# Refining a minibinder against translation initiation factor 5A

Our target is translation initiation factor 5A from Methanosarcina acetivorans.

Target sequence: MKQQVEVKDLKEGKYVIIDDEACVIKSISKSKPGKHGAAKARVEAIGLFDNQKRSYIGSVANKIYVPIVERKSAQVISITGDIAQLMDMGDFSTFEIVIPDEYKDKVKEGEEVSYITALGKIKLDIRT

Starting minibinder: SDRAIEREVRRVLRLVERGGPRTMAEYQALARRAKDRVTDPRIFARIFKRLFRIEQRLVARAAQ

Backbone model:
């Protein structure tokens, strides 16, 4: 899911869609290139799921999409190798996810984990 | 596993799993009732392992 906003409403630490990927906004700089021109924004962002750098440049009056990002909880049902079977704690549906190496010691069978979903993608959201 | 934990798991499941769920909606209601009744994480984990098997069975049945 996504919704449309104006570029002027984007804020550091919030989300934006760039090149069809959900991104976390890392910085926004604004400038007026001329005396009478509309202000321009440069938005620097990191892909929420792929960690790739992305940027957007355009008028602050432009429309842009932002993703609906949900933070949810799941029970770890079982682990086979680096794959965890999870059950969402809200609707009790089940799914699988690959456990990133940095989280291997933090994902344990029988424990609850947080995860993020946006634009049909899922990742673990384990805070340190 | 602790005998007391397994006893409590069986007690909670008997209270919330009357007649067994036949649909995904019934499964979700059962799972929510189980979640609402249990605070001990070890009991919780064991209950949800059993609920996972129930969900898998319902998904498999629907695919036939």
């Amino acid at each position: 899911m996504k919704q449309q906003v104006e570029v002027k409403d984007l804020k550091e630490g919030k989300y934006v869609i760039i090149d069809d990927e959900a991104c976390v906004i890392k910085s926004i700089s604004k400038s007026k290139p001329g005396k009478h021109g509309a202000a321009k924004a440069r938005v620097e962002a990191i892909g929420l799921f792929d960690n790739q750098k992305r940027s957007y440049i355009g008028s602050v009056a432009n429309k842009i999409y932002v993703p609906i990002v949900e933070r949810k909880s799941a029970q770890v049902i079982s682990i086979t190798g680096d794959i965890a079977q999870l059950m969402d704690m809200g609707d009790f549906s089940t799914f699988e996810i690959v456990i990133p190496d940095e989280y291997k010691d933090k994902v344990k069978e029988g424990e609850e984990v947080s995860y993020i979903t946006a634009l049909g993608k899922i990742k673990l959201d384990i805070r340190t | 596993s602790d005998r007391a934990i397994e006893r409590e798991v069986r007690r909670v499941l008997r209270l919330v799993e009357r007649g067994g769920p036949r649909t995904m909606a019934e499964y979700q209601a059962l799972a929510r009732r189980a979640k609402d009744r249990v605070t001990d994480p070890r009991i919780f984990a064991r209950i949800f392992k059993r609920l996972f098997r129930i969900e898998q069975r319902l998904v498999a049945r629907a695919a036939q």

Every structure and outcome we discuss is a model's prediction, and none has been checked by experiment.

## Round 1: F52→W

We begin with F52→W in the binder's third helix, and the model finds the result less likely to bind. F52 rests against the target's strand residues I77, Q85 and T94. Tryptophan reaches the same partners, so the contacts don't explain the loss, though its larger ring may fit less comfortably. The starting design remains the template, the best design so far, on which we build.

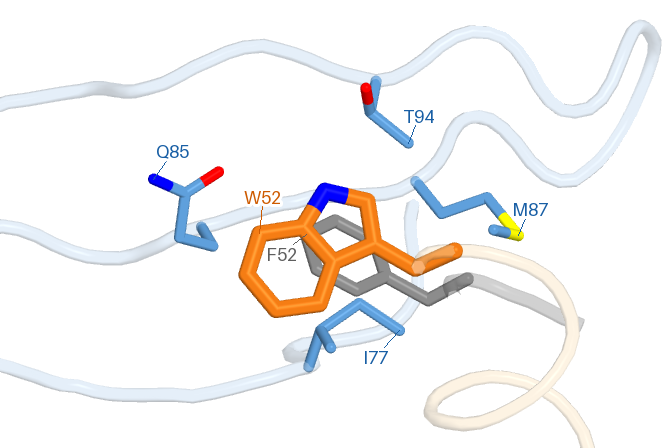
F52→W beside target I77, Q85, M87 and T94, with the old side chain gray, the new one orange and target residues blue. In every panel, a dashed line is a polar contact in that particular model; the text counts only contacts that most of the models share.

## Round 2: E55→T

With E55→T, predicted binding becomes less likely. From helix 3, the glutamate lies against target T94 and hydrogen-bonds to it. With threonine, the model cannot place the binder reliably. Perhaps this short, branched side chain lacks the reach, or suits the helix less well. We keep E55.

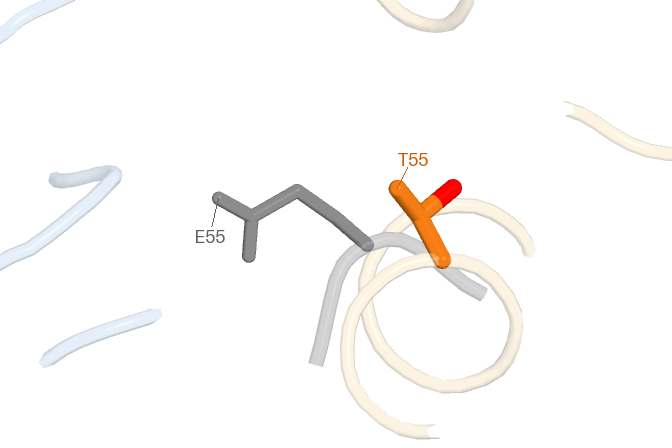
E55→T, with the old binder laid onto the new pose and no target residue near enough to draw.

## Round 3: Y27→F + K49→Q

The pair Y27→F + K49→Q is far less likely to bind, by the model. In the template, Y27 on helix 2 touches target F92 and hydrogen-bonds to its backbone, while K49 on helix 3 meets target I77 and forms a salt bridge with target E109. The replacements remove both a hydroxyl and a charge, and the pose becomes uncertain. We cannot divide the blame, and we keep neither.

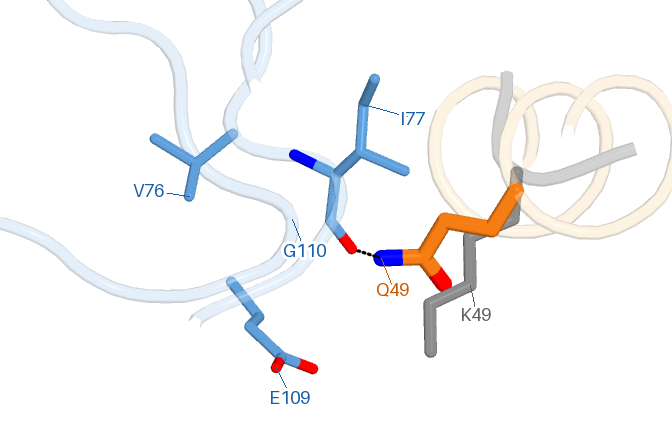
K49→Q near target V76, I77, E109 and G110.

## Round 4: F52→R

Next comes F52→R, which lowers the modelled likelihood of binding. Phenylalanine covers target I77, Q85 and T94, whereas the arginine variant has no dependable placement. A flexible, charged chain is probably a poor substitute for a flat ring against the nonpolar I77. The template stands.

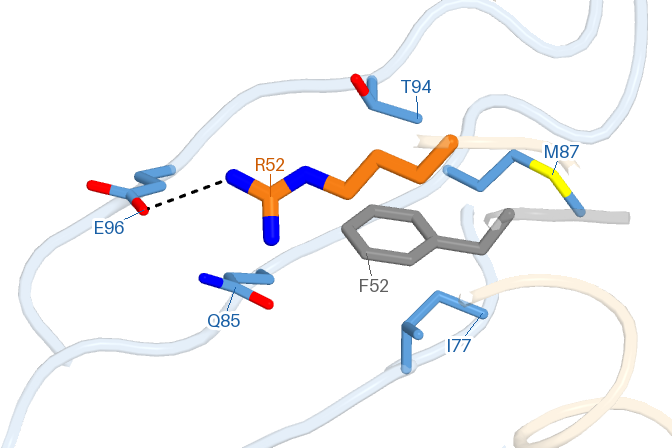
F52→R with target I77, Q85, M87, T94 and E96.

## Round 5: F48→W + F52→L

The model rates F48→W + F52→L, both in helix 3, less likely to bind. Where F48 touches target M87, tryptophan spreads over target Q75, M87, M89 and F92 and hydrogen-bonds to Q75. Binder Q28 also settles against target D91. But L52 keeps target I77 and T94 while losing Q85, and binder K49 loses its bridge to target E109. Notice that added contacts need not mean a better design. We discard the pair.

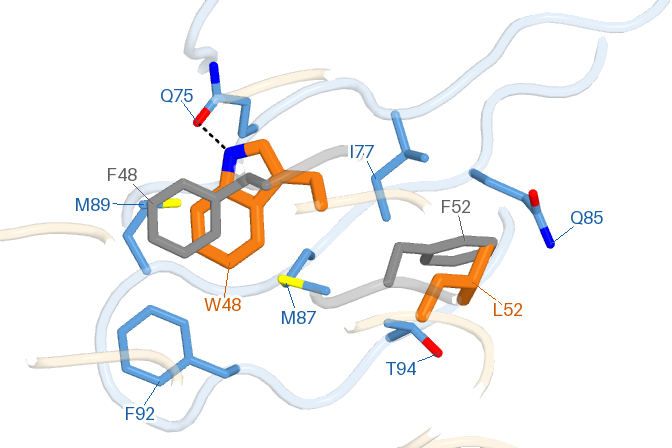
F48→W + F52→L among target Q75, I77, Q85, M87, M89, F92 and T94.

## Round 6: F44→R

Now take F44→R: the design is more likely to bind, by the model. Early in helix 3, phenylalanine leans on target M89. Arginine instead makes a salt bridge with target E112, and binder F48 gains contact with target Q75. A long, positive side chain seems to use this position better, since a carboxylate lies within reach. R44 joins the template.

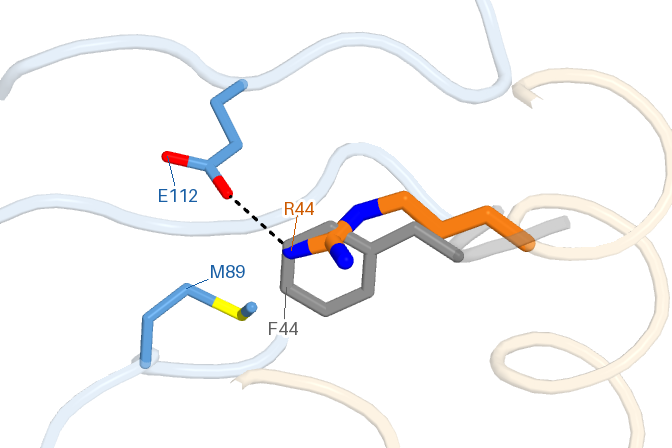
F44→R beside target M89 and E112.

## Round 7: R44→K + K49→Y + L51→Y

After R44→K + K49→Y + L51→Y, all in helix 3, the model considers binding far less likely. The template's R44 and K49 pair with target E112 and E109, and its L51 just grazes target M87. The variant's position is unresolved. A shorter cation, a missing charge and extra aromatic bulk could each contribute, and none is carried forward.

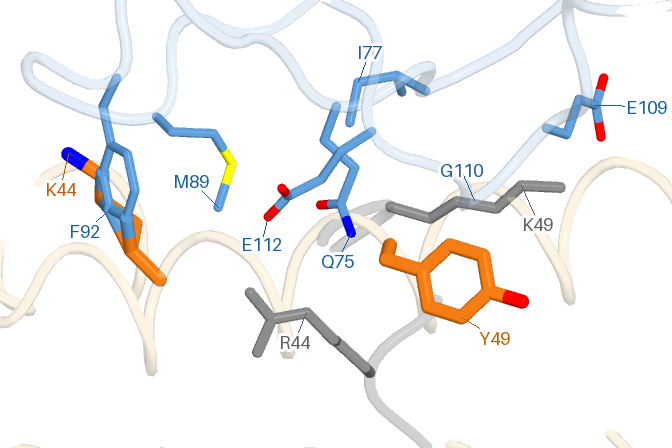
R44→K + K49→Y with target residues including I77, M89, E109 and E112.

## Round 8: Q28→K + R44→M + Q56→N

Combining Q28→K + R44→M + Q56→N sharply reduces the predicted chance of binding. Q28, on helix 2, hydrogen-bonds to the backbone of target D91; lysine only brushes target D91 and F92. Uncharged M44 gives up the bridge to target E112 and scarcely reaches target Q75. The shorter N56 loses glutamine's hydrogen bond to target T94.

Binder Y27 also loses its backbone bond. New packing, by F48 and K49 on target I77 and by K49 on target E109, apparently cannot repay these polar losses. The template is unchanged.

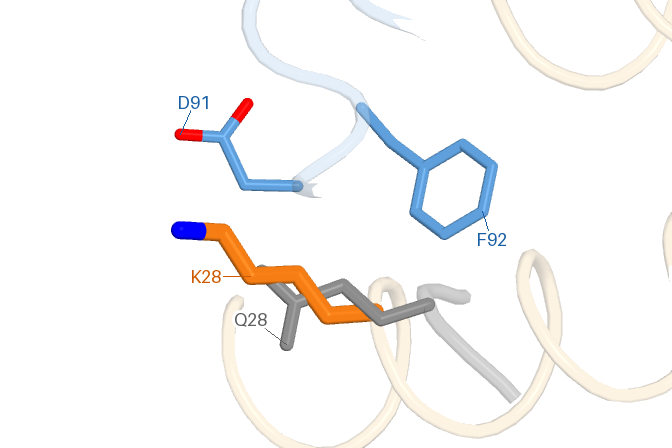
Q28→K next to target D91 and F92.

## Round 9: Y27→F + R42→E

Y27→F + R42→E leaves the design about as likely to bind, by the model. Without a hydroxyl, F27 cannot bond to the backbone of target F92, but its ring lies against that residue and target M87. Position 42, in helix 3, has no lasting target contact with either charge, and binder E55 stops packing against target T94. The hydroxyl looks dispensable here, though we retain the template.

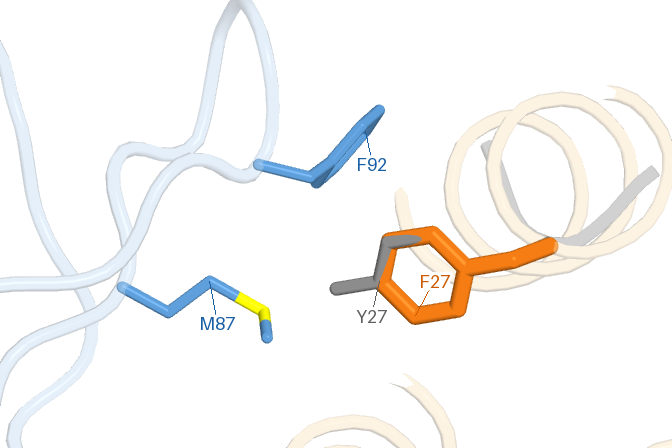
Y27→F beside target M87 and F92.

## Round 10: A31→Y

The single replacement A31→Y makes binding far less likely in the prediction. This helix 2 alanine sits directly against target F92, and with tyrosine the model finds no convincing arrangement. The likely lesson is space: a methyl group leaves room for the target's ring, where a bulky side chain would crowd it. Alanine stays.

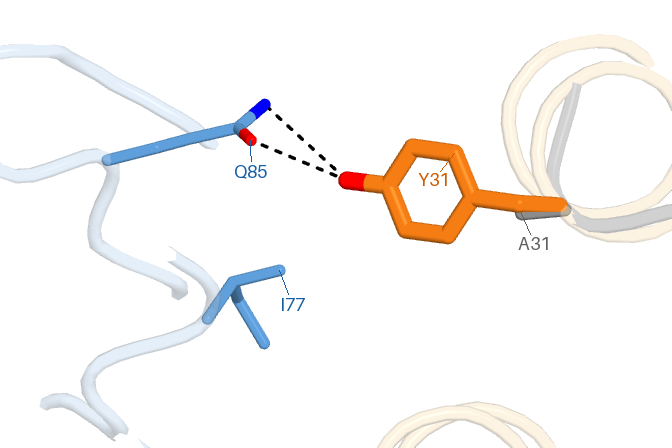
A31→Y with target I77 and Q85, the old binder laid onto the new pose.

## Round 11: Y27→F + R53→Q

For Y27→F + R53→Q, the modelled likelihood of binding hardly moves. F27 loses the backbone bond and only skims target M87 and F92, while position 53, in helix 3, has no stable partner before or after. Binder K35 gains a hydrogen bond to the backbone of target M89, but F48 releases target Q75, and E55 loses its bond and packing with target T94. These shifts may offset each other. We keep the template.

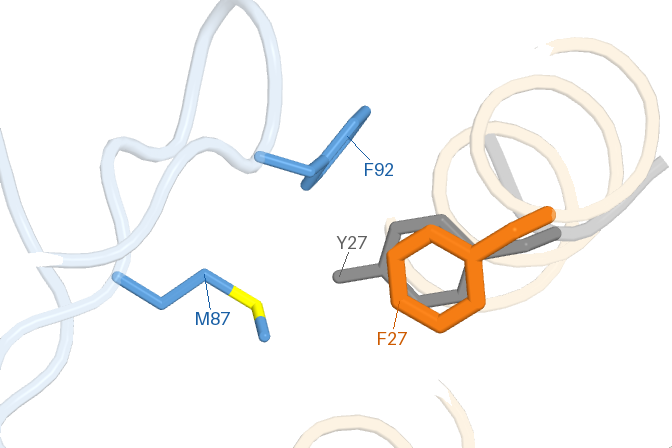
Y27→F with target M87 and F92.

## Round 12: F48→T

With F48→T, the binder is far less likely to bind, by the model. The template's ring spans target Q75, M87 and M89, and the threonine variant cannot be positioned with confidence. Flexible methionines mould well around aromatic rings, and small, polar threonine probably leaves that surface uncovered. F48 remains.

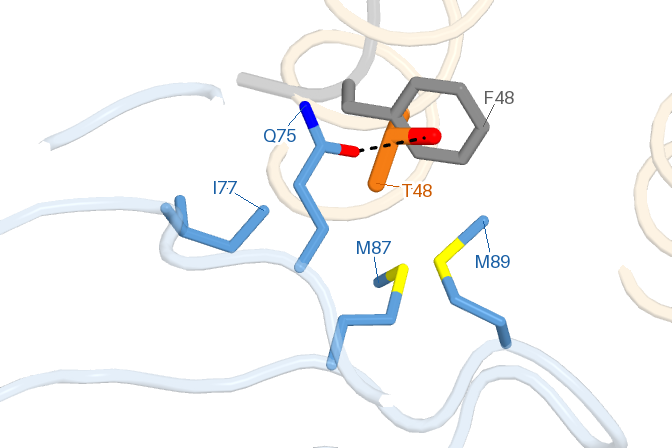
F48→T among target Q75, I77, M87 and M89.

## Round 13: Y27→F + Q28→R + F52→H

The model judges Y27→F + Q28→R + F52→H less likely to bind. F27 loses its backbone bond and makes only glancing contact with target M87 and F92. R28 trades the bond to target D91 for packing against F92. H52 preserves the contacts with target I77, Q85 and T94, even adding a hydrogen bond to Q85. Elsewhere, binder F48 leaves target Q75, and binder Q56 loses its bond to T94. No single cause is isolated, and we drop the set.

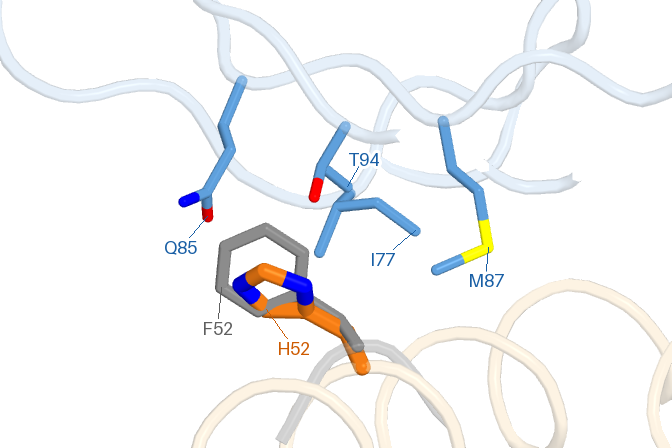
F52→H beside target I77, Q85, M87 and T94.

## Round 14: R22→F + Y27→F + R50→M

Together, R22→F + Y27→F + R50→M raise the predicted likelihood of binding. F27 stays against target F92 without the hydrogen bond, and binder E55 loses its packing with target T94. Neither loop position 22 nor helix 3 position 50 steadily touches the target, before or after, so the contacts don't account for the gain. Removing arginines might ease repulsion within this very positive binder, but that is conjecture. All three replacements enter the template.

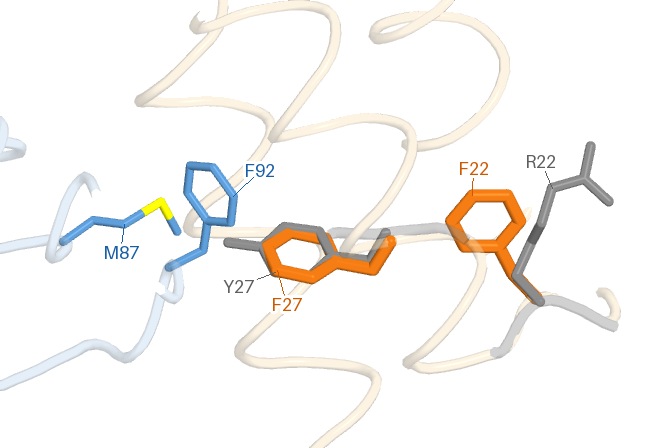
Y27→F + R22→F, shown with target M87 and F92.

## Round 15: Q28→M + K49→S

Q28→M + K49→S comes out about as likely to bind as the template, by the model. Methionine exchanges the backbone bond to target D91 for contact with target F92. Serine loses the bridge to target E109 and just brushes target I77, while binder F52 picks up target M87. New nonpolar packing may compensate, which suggests that neither polar link is indispensable. We adopt neither replacement.

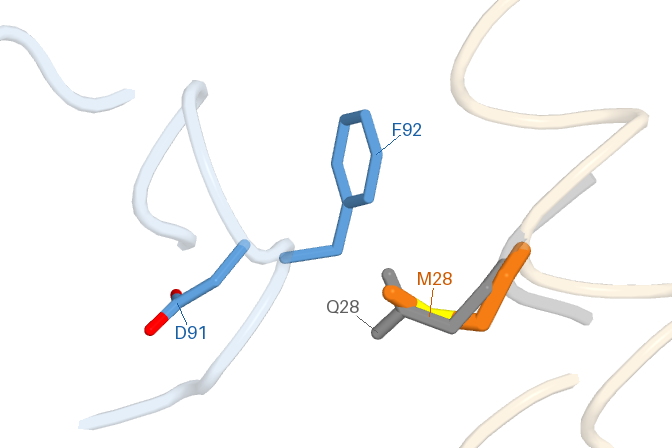
Q28→M near target D91 and F92.

## Round 16: Q28→T + K49→N + L51→V

When we make Q28→T + K49→N + L51→V, modelled binding becomes far less likely. The original residues respectively bond to target D91, pair with target E109 and graze target M87; the variant has no trustworthy pose. Since round 15 tolerates losing those polar links, their loss alone is a weak explanation. Threonine, asparagine and valine all favor helices less than the residues they replace, so the scaffold may suffer. The template holds.

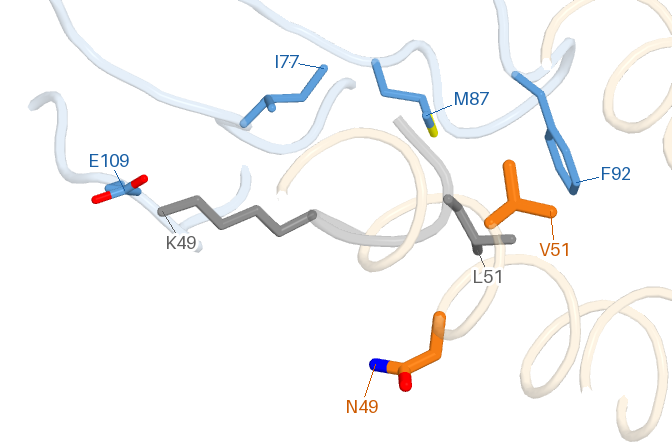
L51→V + K49→N with target I77, M87, F92 and E109.

## Round 17: E55→Q + V59→I

E55→Q + V59→I, both in helix 3, gives a design more likely to bind, by the model. In this template, E55 only lightly touches target M87, F92 and T94. Glutamine has similar reach but can donate a hydrogen bond, and it bonds to the backbone of F92, as binder Y27 does in the starting design. Binder F52 also gains target M87, while position 59 has no persistent contact either way. The new bond is a plausible cause, though the replacements are not separated. We keep both.

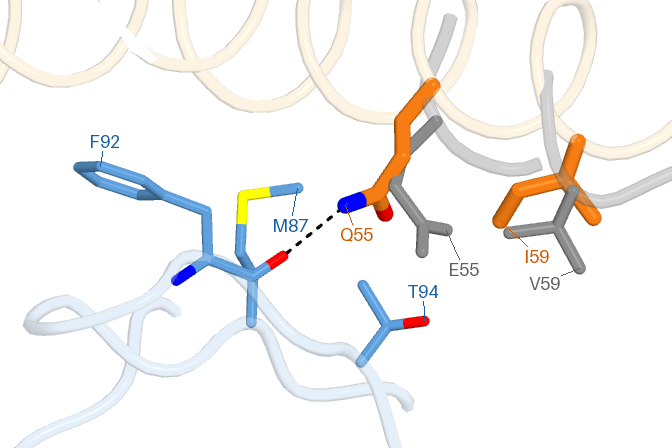
E55→Q + V59→I with target M87, F92 and T94.

## The resulting design and what the target wants

Our best design carries R22→F + Y27→F + F44→R + R50→M + E55→Q + V59→I. By the model, it is far more likely to bind than the starting design, and its interface is predicted with confidence.

Final sequence: SDRAIEREVRRVLRLVERGGPFTMAEFQALARRAKDRVTDPRIRARIFKMLFRIQQRLIARAAQ

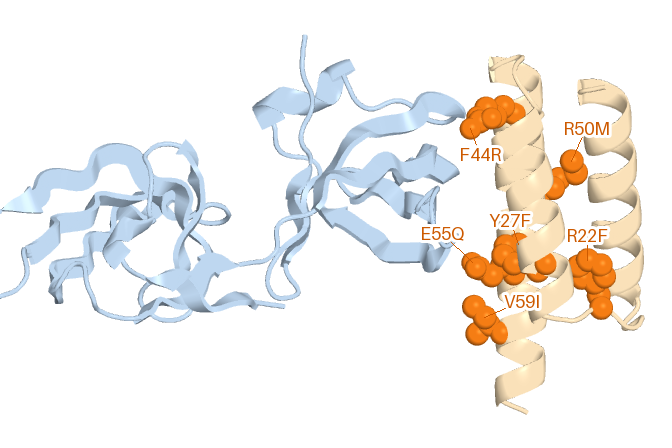
The whole final complex, with the target pale blue, the binder pale orange and side chains that differ from the start as orange spheres.

So what do the predictions favor? On helix 2, they favor a close fit around target F92: an aromatic ring at 27, a small residue at 31, and the long side chains of R32 and K35. Binder Q28 and R32 add hydrogen bonds to the target's loop backbone at D91 and G90.

On helix 3, they favor phenylalanines at 48 and 52, covering the patch around target I77, M87 and M89. Around that core, they favor arginine at 44 for target E112, lysine at 49 for target E109 and, more tentatively, glutamine at 55 for the backbone of target F92.

They argue against bulk at 31, a small polar residue at 48, tryptophan or arginine at 52, and threonine at 55. Replace K49 cautiously, since only the combination with serine holds level, and avoid introducing several poor helix formers at once.